Student: The target is a vignain-like protein from rosids: MIEELSGGKIKWTRSHGTCKKAKEKKGAVKISGYEKVPANNEKKLQAAVAHQPVSVAVDASSPEFQFYSKGIFSGHCGTELDHGVAAVGYGEEGGNKYWLVKNSWGTGWGESGYIKLRRDLKNKHGTCGIAMEASYPLKK

The starting nanobody, numbered sequentially along its chain, is: QLQLVESGGGLVQAGGSLRLSCTASGSYNMMGWFRQGPGKEREFVAVIRVADGKKYYVDSVKGRFTISRDNAKNTLYLQMNSLKSEDTAVYYCAAKRYGRQINGYWGKGTRVTVSS

The predicted pose of the binder on its target:
Amino acid sequence: MIEELSGGKIKWTRSHGTCKKAKEKKGAVKISGYEKVPANNEKKLQAAVAHQPVSVAVDASSPEFQFYSKGIFSGHCGTELDHGVAAVGYGEEGGNKYWLVKNSWGTGWGESGYIKLRRDLKNKHGTCGIAMEASYPLKK
Amino acid sequence: QLQLVESGGGLVQAGGSLRLSCTASGSYNMMGWFRQGPGKEREFVAVIRVADGKKYYVDSVKGRFTISRDNAKNTLYLQMNSLKSEDTAVYYCAAKRYGRQINGYWGKGTRVTVSS
């Protein structure tokens, strides 16, 4: 599904981000916590995204991000995190690695509501700071 | 309804200048100029963040183009100096009121042709 939109190979992951799994029969209600991805480590982030969507924060304030419409994002963005989104996959297109990110600004923004952010560049924070504050819910 | 009306395009010789204007209604958090050259995708040229006046330029126009805004007239300007043939494009005014849940608004464009 998402591979068609990106024109490349994408490892799609379905969300396991719900805390709504049925509790175990041992009588106690188990509260699912959250697991933080080690900060500033895109390989650890990739490992987490391979298994579920991951909540991430990005700096969405730049004009190129605000007006993004298609393709792998190549504009400037900082690391002043101000916006929570979901990393839902990753891929590679024409030699350029990317994160597939679901935004919350409707399907008219970006590629049907998604943005492809460059992945595994030299900046350890990741494009728009995507690797700085990542987490996902724990399931039992 | 938001309306964006551009003006000021035309034919100019290389090295010349033009001033584009964009009249808009309403309030926005960002306003700017994008352009689409022959056979190219639309690209970012210059944007101003309304709250603090911070300006952003694509590298190819830094030092030559100046974006500005007149709050009293609700008008956005692009002063284009030292024009090059590579600046030939349709220039679009764009605005966003609040980037999280609102699509950007776009004018119909004004053509700039820079002759050698």

How does it sit on the target?

Tutor: It cannot be placed reliably. All structures and binding changes here are computational predictions rather than observations.

Student: Does M30R/Q101G in the nanobody strengthen or weaken the complex?

Tutor: It is predicted to weaken it, so the start remains the current lead. Neither design has a dependable pose, so contacts cannot explain why.

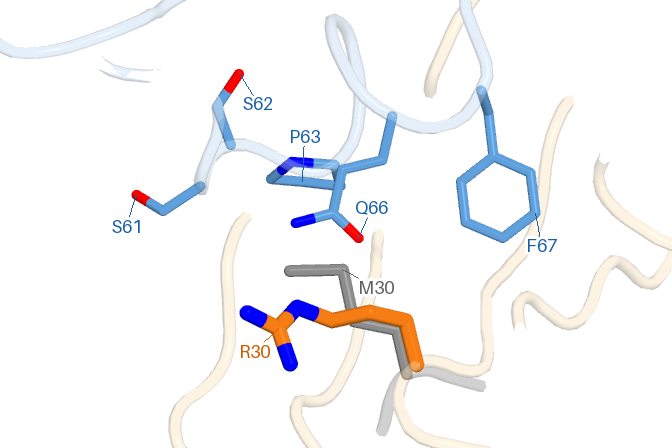
M30R is shown with target P63, Q66 and F67, the old side chain gray, the new orange and target residues blue. The close-ups each come from a single predicted structure, whose polar contacts are dashed; the text goes by what most predictions agree on, which may be fewer bonds.

Student: Does the K96L/I102V mutant retain less affinity than the current lead?

Tutor: No, it is predicted to hold far more, and it becomes the lead. A defined pose emerges, with binder L96 against the target's helical Q66 and F67. Binder V102 rests on target loop residues W105 and W109, forming a backbone hydrogen bond with W105. Replacing a charge with leucine plausibly suits this aromatic surface, though the two substitutions are not separated.

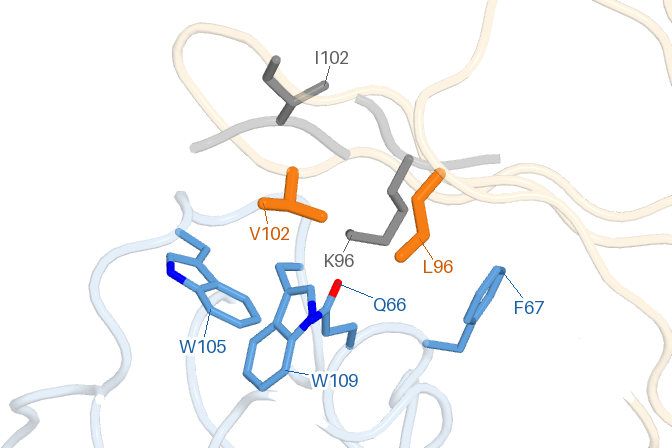
K96L/I102V is shown with target Q66, F67, W105 and W109.

Student: True or false: relative to the current lead, M30N/V102L would favor binding.

Tutor: False; it is expected to disfavor binding strongly. The pose shifts, and where binder M30 packs against target F67, the shorter, polar asparagine only grazes Q66 and F67. Binder L102 keeps its contacts with target W105 but loses W109. Either loss of packing could be responsible.

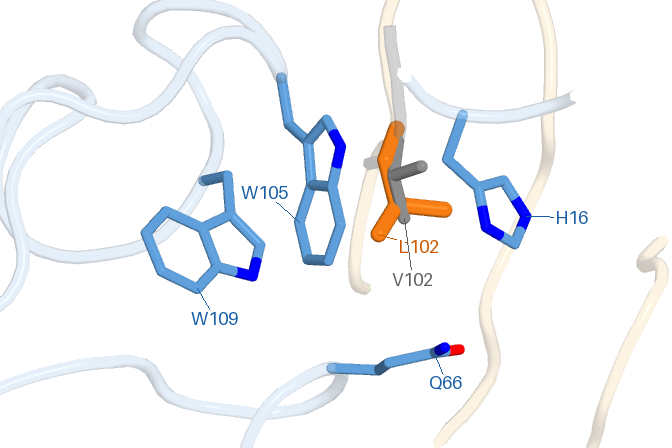
V102L is shown with target W105 and W109, the old binder overlaid on the new pose.

Student: Where does A95S/Y98A land relative to the current lead?

Tutor: On par in the predictions, so the lead stays. Binder residue 95 only brushes target F67 either way. Binder Y98's hydrogen bond to target Q66 disappears, while binder R42 gains one to target S69. The tyrosine's bond may be dispensable, or compensated.

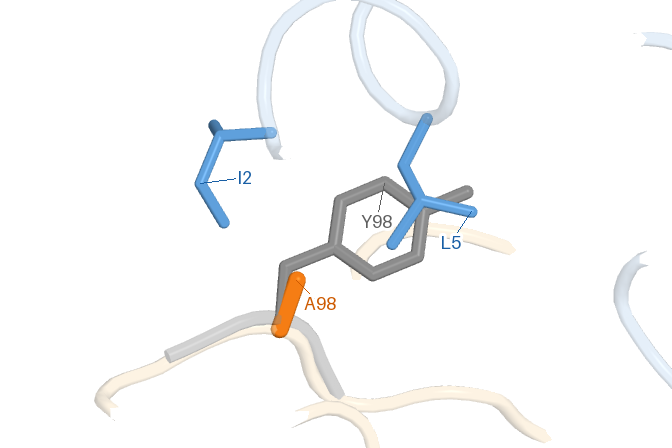
Y98A is shown with target I2 and L5, the old binder overlaid on the new pose.

Student: With G104V, is binding tightened or loosened?

Tutor: Tightened, by the look of the prediction, and the substitution is carried forward. Binder G104 makes no lasting contact, whereas valine reaches target F67. Its branched hydrocarbon side chain probably buries more of that ring.

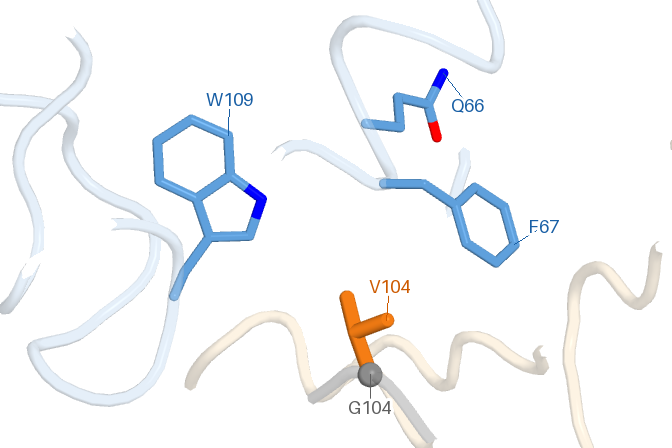
G104V is shown with target Q66, F67 and W109.

Student: Does A95L/Y98N strengthen or weaken the complex?

Tutor: Neither appreciably, as modelled, and the lead is unchanged. Binder L95 still only skims target F67. Binder N98 gives up the bond to target Q66 for glancing contact with S6 and G7. New hydrogen bonds, from binder E41 to target S74 and from binder Q101 to the target backbone at T107 and G108, bring no net gain.

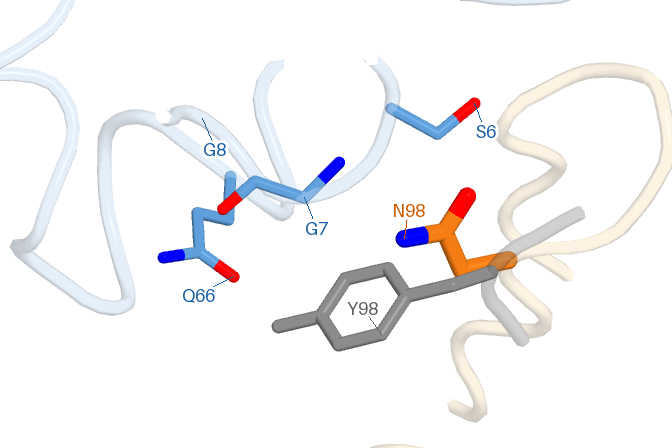
Y98N is shown with target S6, G7, G8 and Q66.

Student: Does the Y56F mutant retain less affinity than the current lead?

Tutor: No, its predicted affinity is about the same, so Y56 stays. Both rings lie against target P63, suggesting that the hydroxyl adds little.

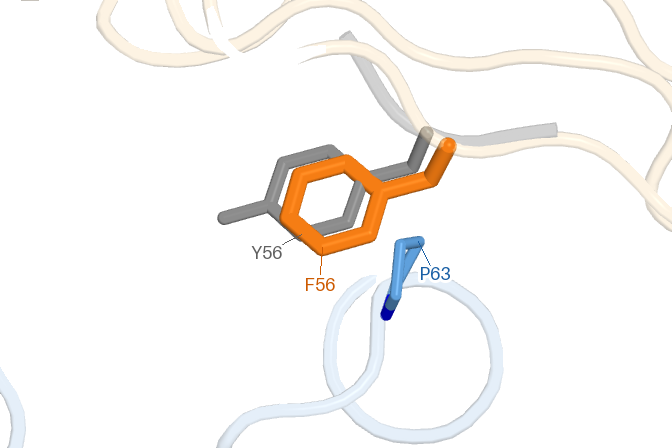
Y56F is shown with target P63.

Student: True or false: Y56D/A95W would favor binding.

Tutor: False; computed binding is essentially unaffected, and neither substitution is kept. Binder D56 loses target P63, and even tryptophan at binder position 95 hardly reaches target F67. Binder M30 adds packing on target Q66. Neither substituted position seems to carry much of the interface.

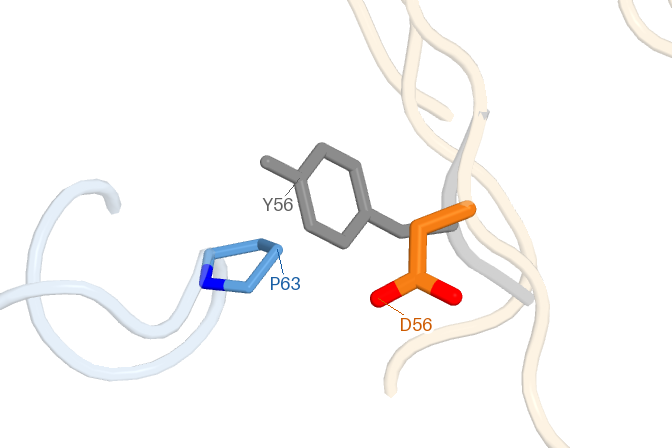
Y56D is shown with target P63.

Student: Where does A94Y/Y98F land relative to the current lead?

Tutor: Far below it in predicted binding, with no reliable pose. In the lead, binder A94 sits against target F67 and binder Y98 bonds to target Q66. Other mutants lose that bond harmlessly, so I suspect that tyrosine is too bulky at 94, though it is not tried alone.

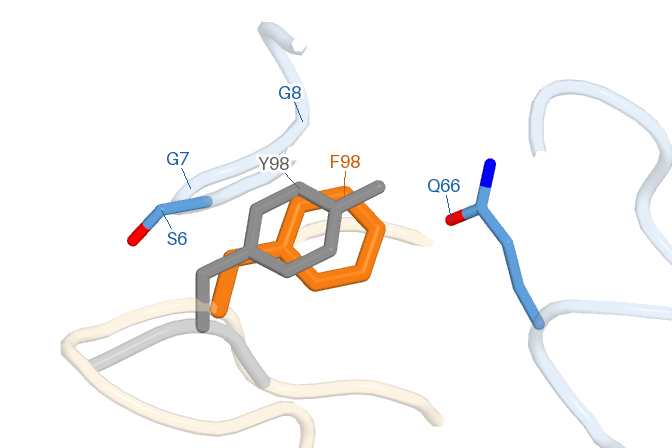
Y98F is shown with target S6, G7, G8 and Q66, the mutant overlaid on the earlier pose.

Student: With L96G/V104Y, is binding tightened or loosened?

Tutor: Greatly loosened, the prediction suggests, and the nanobody can no longer be placed with confidence. Binder L96 and V104 both cover target F67 in the lead. Glycine removes one side chain and tyrosine may overfill the other's space; either could spoil the fit.

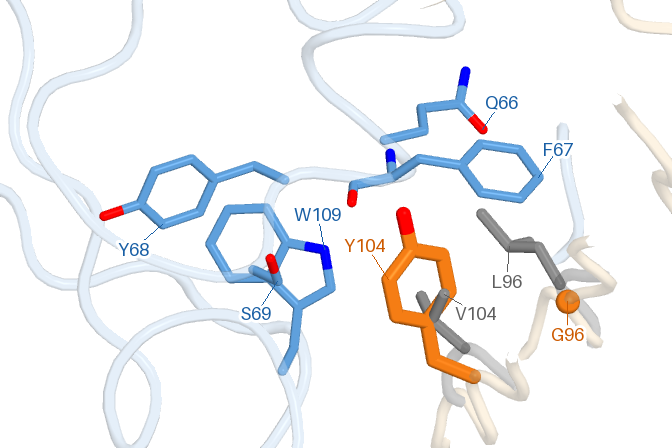
L96G/V104Y is shown with target Q66, F67 and W109, the mutant overlaid on the earlier pose.

Student: Does L96F/Q101L strengthen or weaken the complex?

Tutor: It weakens the modelled complex greatly. Binder F96 keeps target Q66 and F67 and adds W105, while binder L101 only grazes target W105 and G106, where glutamine packs on G106. Binder Y98 trades its bond to target Q66 for packing on W105, and binder V102 loses target W109. The larger ring may be displacing its neighbors, but Q101L could share the blame.

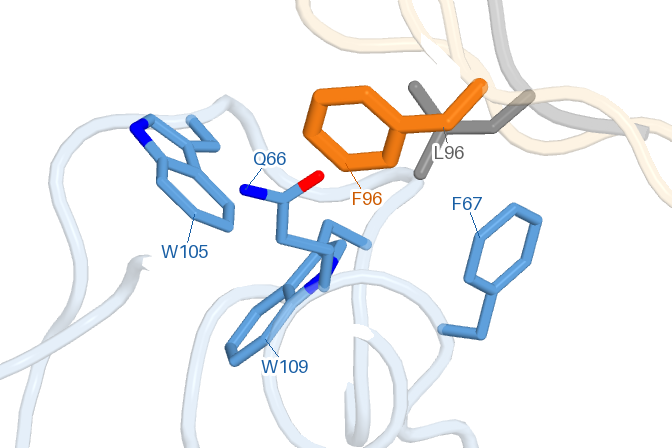
L96F is shown with target Q66, F67, W105 and W109.

Student: Does the L96E/G99A mutant retain less affinity than the current lead?

Tutor: Yes, far less is predicted. Binder E96 still lies against target Q66 and F67, and binder residue 99 makes no stable contact either way, so the contacts alone do not explain it. A likely cost is burying a charged carboxylate beside a nonpolar ring.

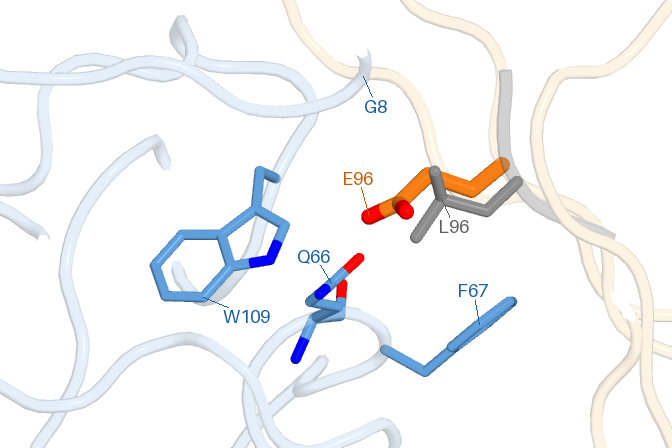
L96E is shown with target Q66, F67 and W109.

Student: True or false: V47I/Y56I/Y98H would favor binding.

Tutor: False; predicted binding hardly changes, and the lead stands. Binder I47 covers target P63 and F67 as valine does, binder I56 only brushes P63, and binder H98 loses the bond to target Q66. Binder W106 gains a hydrogen bond to target S69, perhaps offsetting small losses.

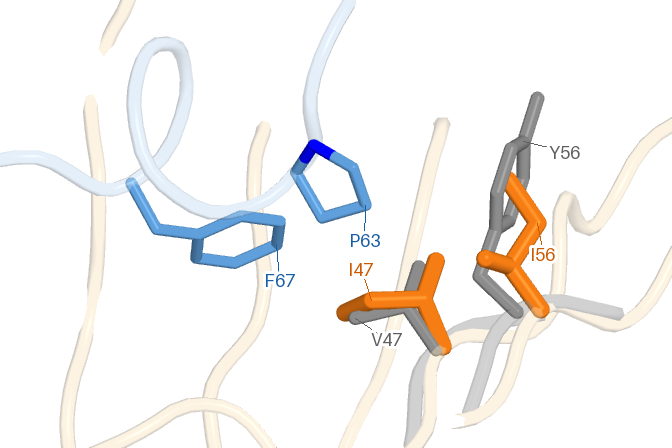
V47I/Y56I is shown with target P63 and F67.

Student: Where does M30Q/Y98N land relative to the current lead?

Tutor: Above it in predicted binding, making it the new lead. Binder Q30 keeps the packing on target F67 and takes over hydrogen bonding to Q66, while binder N98 just grazes target S6. The pose shifts, adding bonds from binder Q101 to the target's T107 and G108 backbone and from binder W106 to target S69. Those extra bonds and Y98N also occur in neutral mutants, which points toward glutamine's combination of reach and polarity at 30, without isolating it.

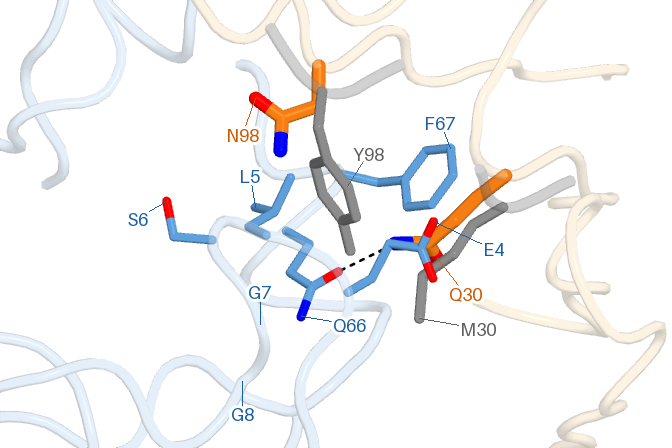
M30Q/Y98N is shown with target S6, Q66 and F67.

Student: With M31I/N98V/Q101G, is binding tightened or loosened?

Tutor: Tightened, going by the prediction, and all three are kept. Binder V98 now packs on the target's helical L5, a nonpolar pairing that asparagine does not offer. Binder G101 loses the bonds to target T107 and G108 and only skims W105 and G106. Binder residue 31 has no lasting contact before or after. The L5 contact may help, but credit cannot be divided.

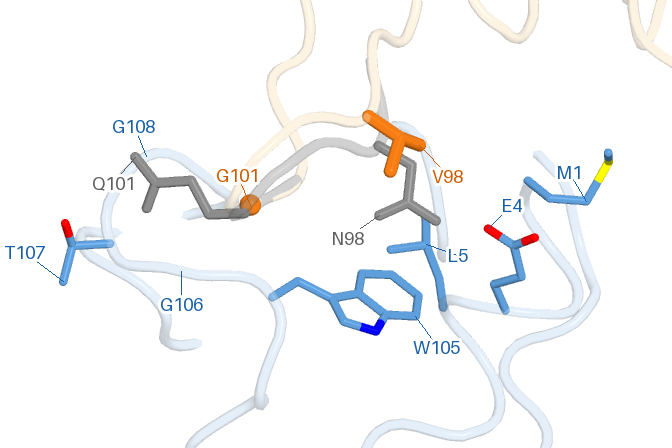
N98V/Q101G is shown with target L5, W105, G106, T107 and G108.

Student: Which design is best overall?

Tutor: That last mutant, which has a confidently modelled interface and far better predicted binding than the start. It carries M30Q/M31I/K96L/Y98V/Q101G/I102V/G104V: QLQLVESGGGLVQAGGSLRLSCTASGSYNQIGWFRQGPGKEREFVAVIRVADGKKYYVDSVKGRFTISRDNAKNTLYLQMNSLKSEDTAVYYCAALRVGRGVNVYWGKGTRVTVSS

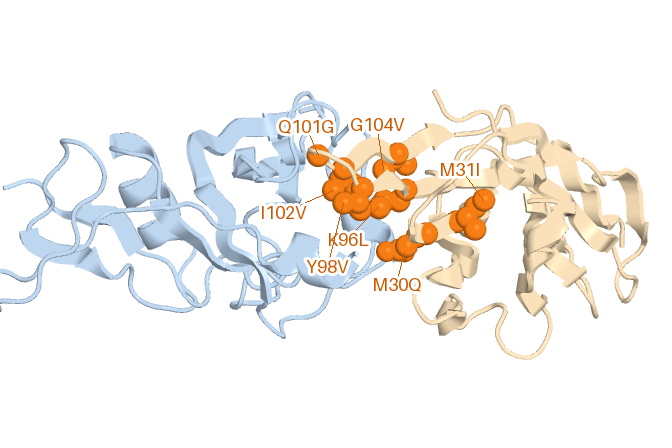
The final complex has the target pale blue, the binder pale orange and side chains differing from the start as orange spheres.

Student: What does this target want from a binder?

Tutor: The predictions favor a snug, mostly nonpolar enclosure for target F67, built from binder F34, V47, A94, L96 and V104, with Q30 also bonding to target Q66. They favor compact hydrophobic valines at binder 102, against target L5, W105 and W109 with backbone bonds to both tryptophans, and at binder 98, against L5. Around these, binder F44 covers target P63 and E64, while binder E41 and W106 bond to target S74 and S69, respectively.

Binder positions 56 and 95 appear tolerant. The things to avoid, inferred from combined substitutions, are charge, glycine or an aromatic ring at 96, bulky rings at 94 or 104, and asparagine at 30 together with leucine at 102.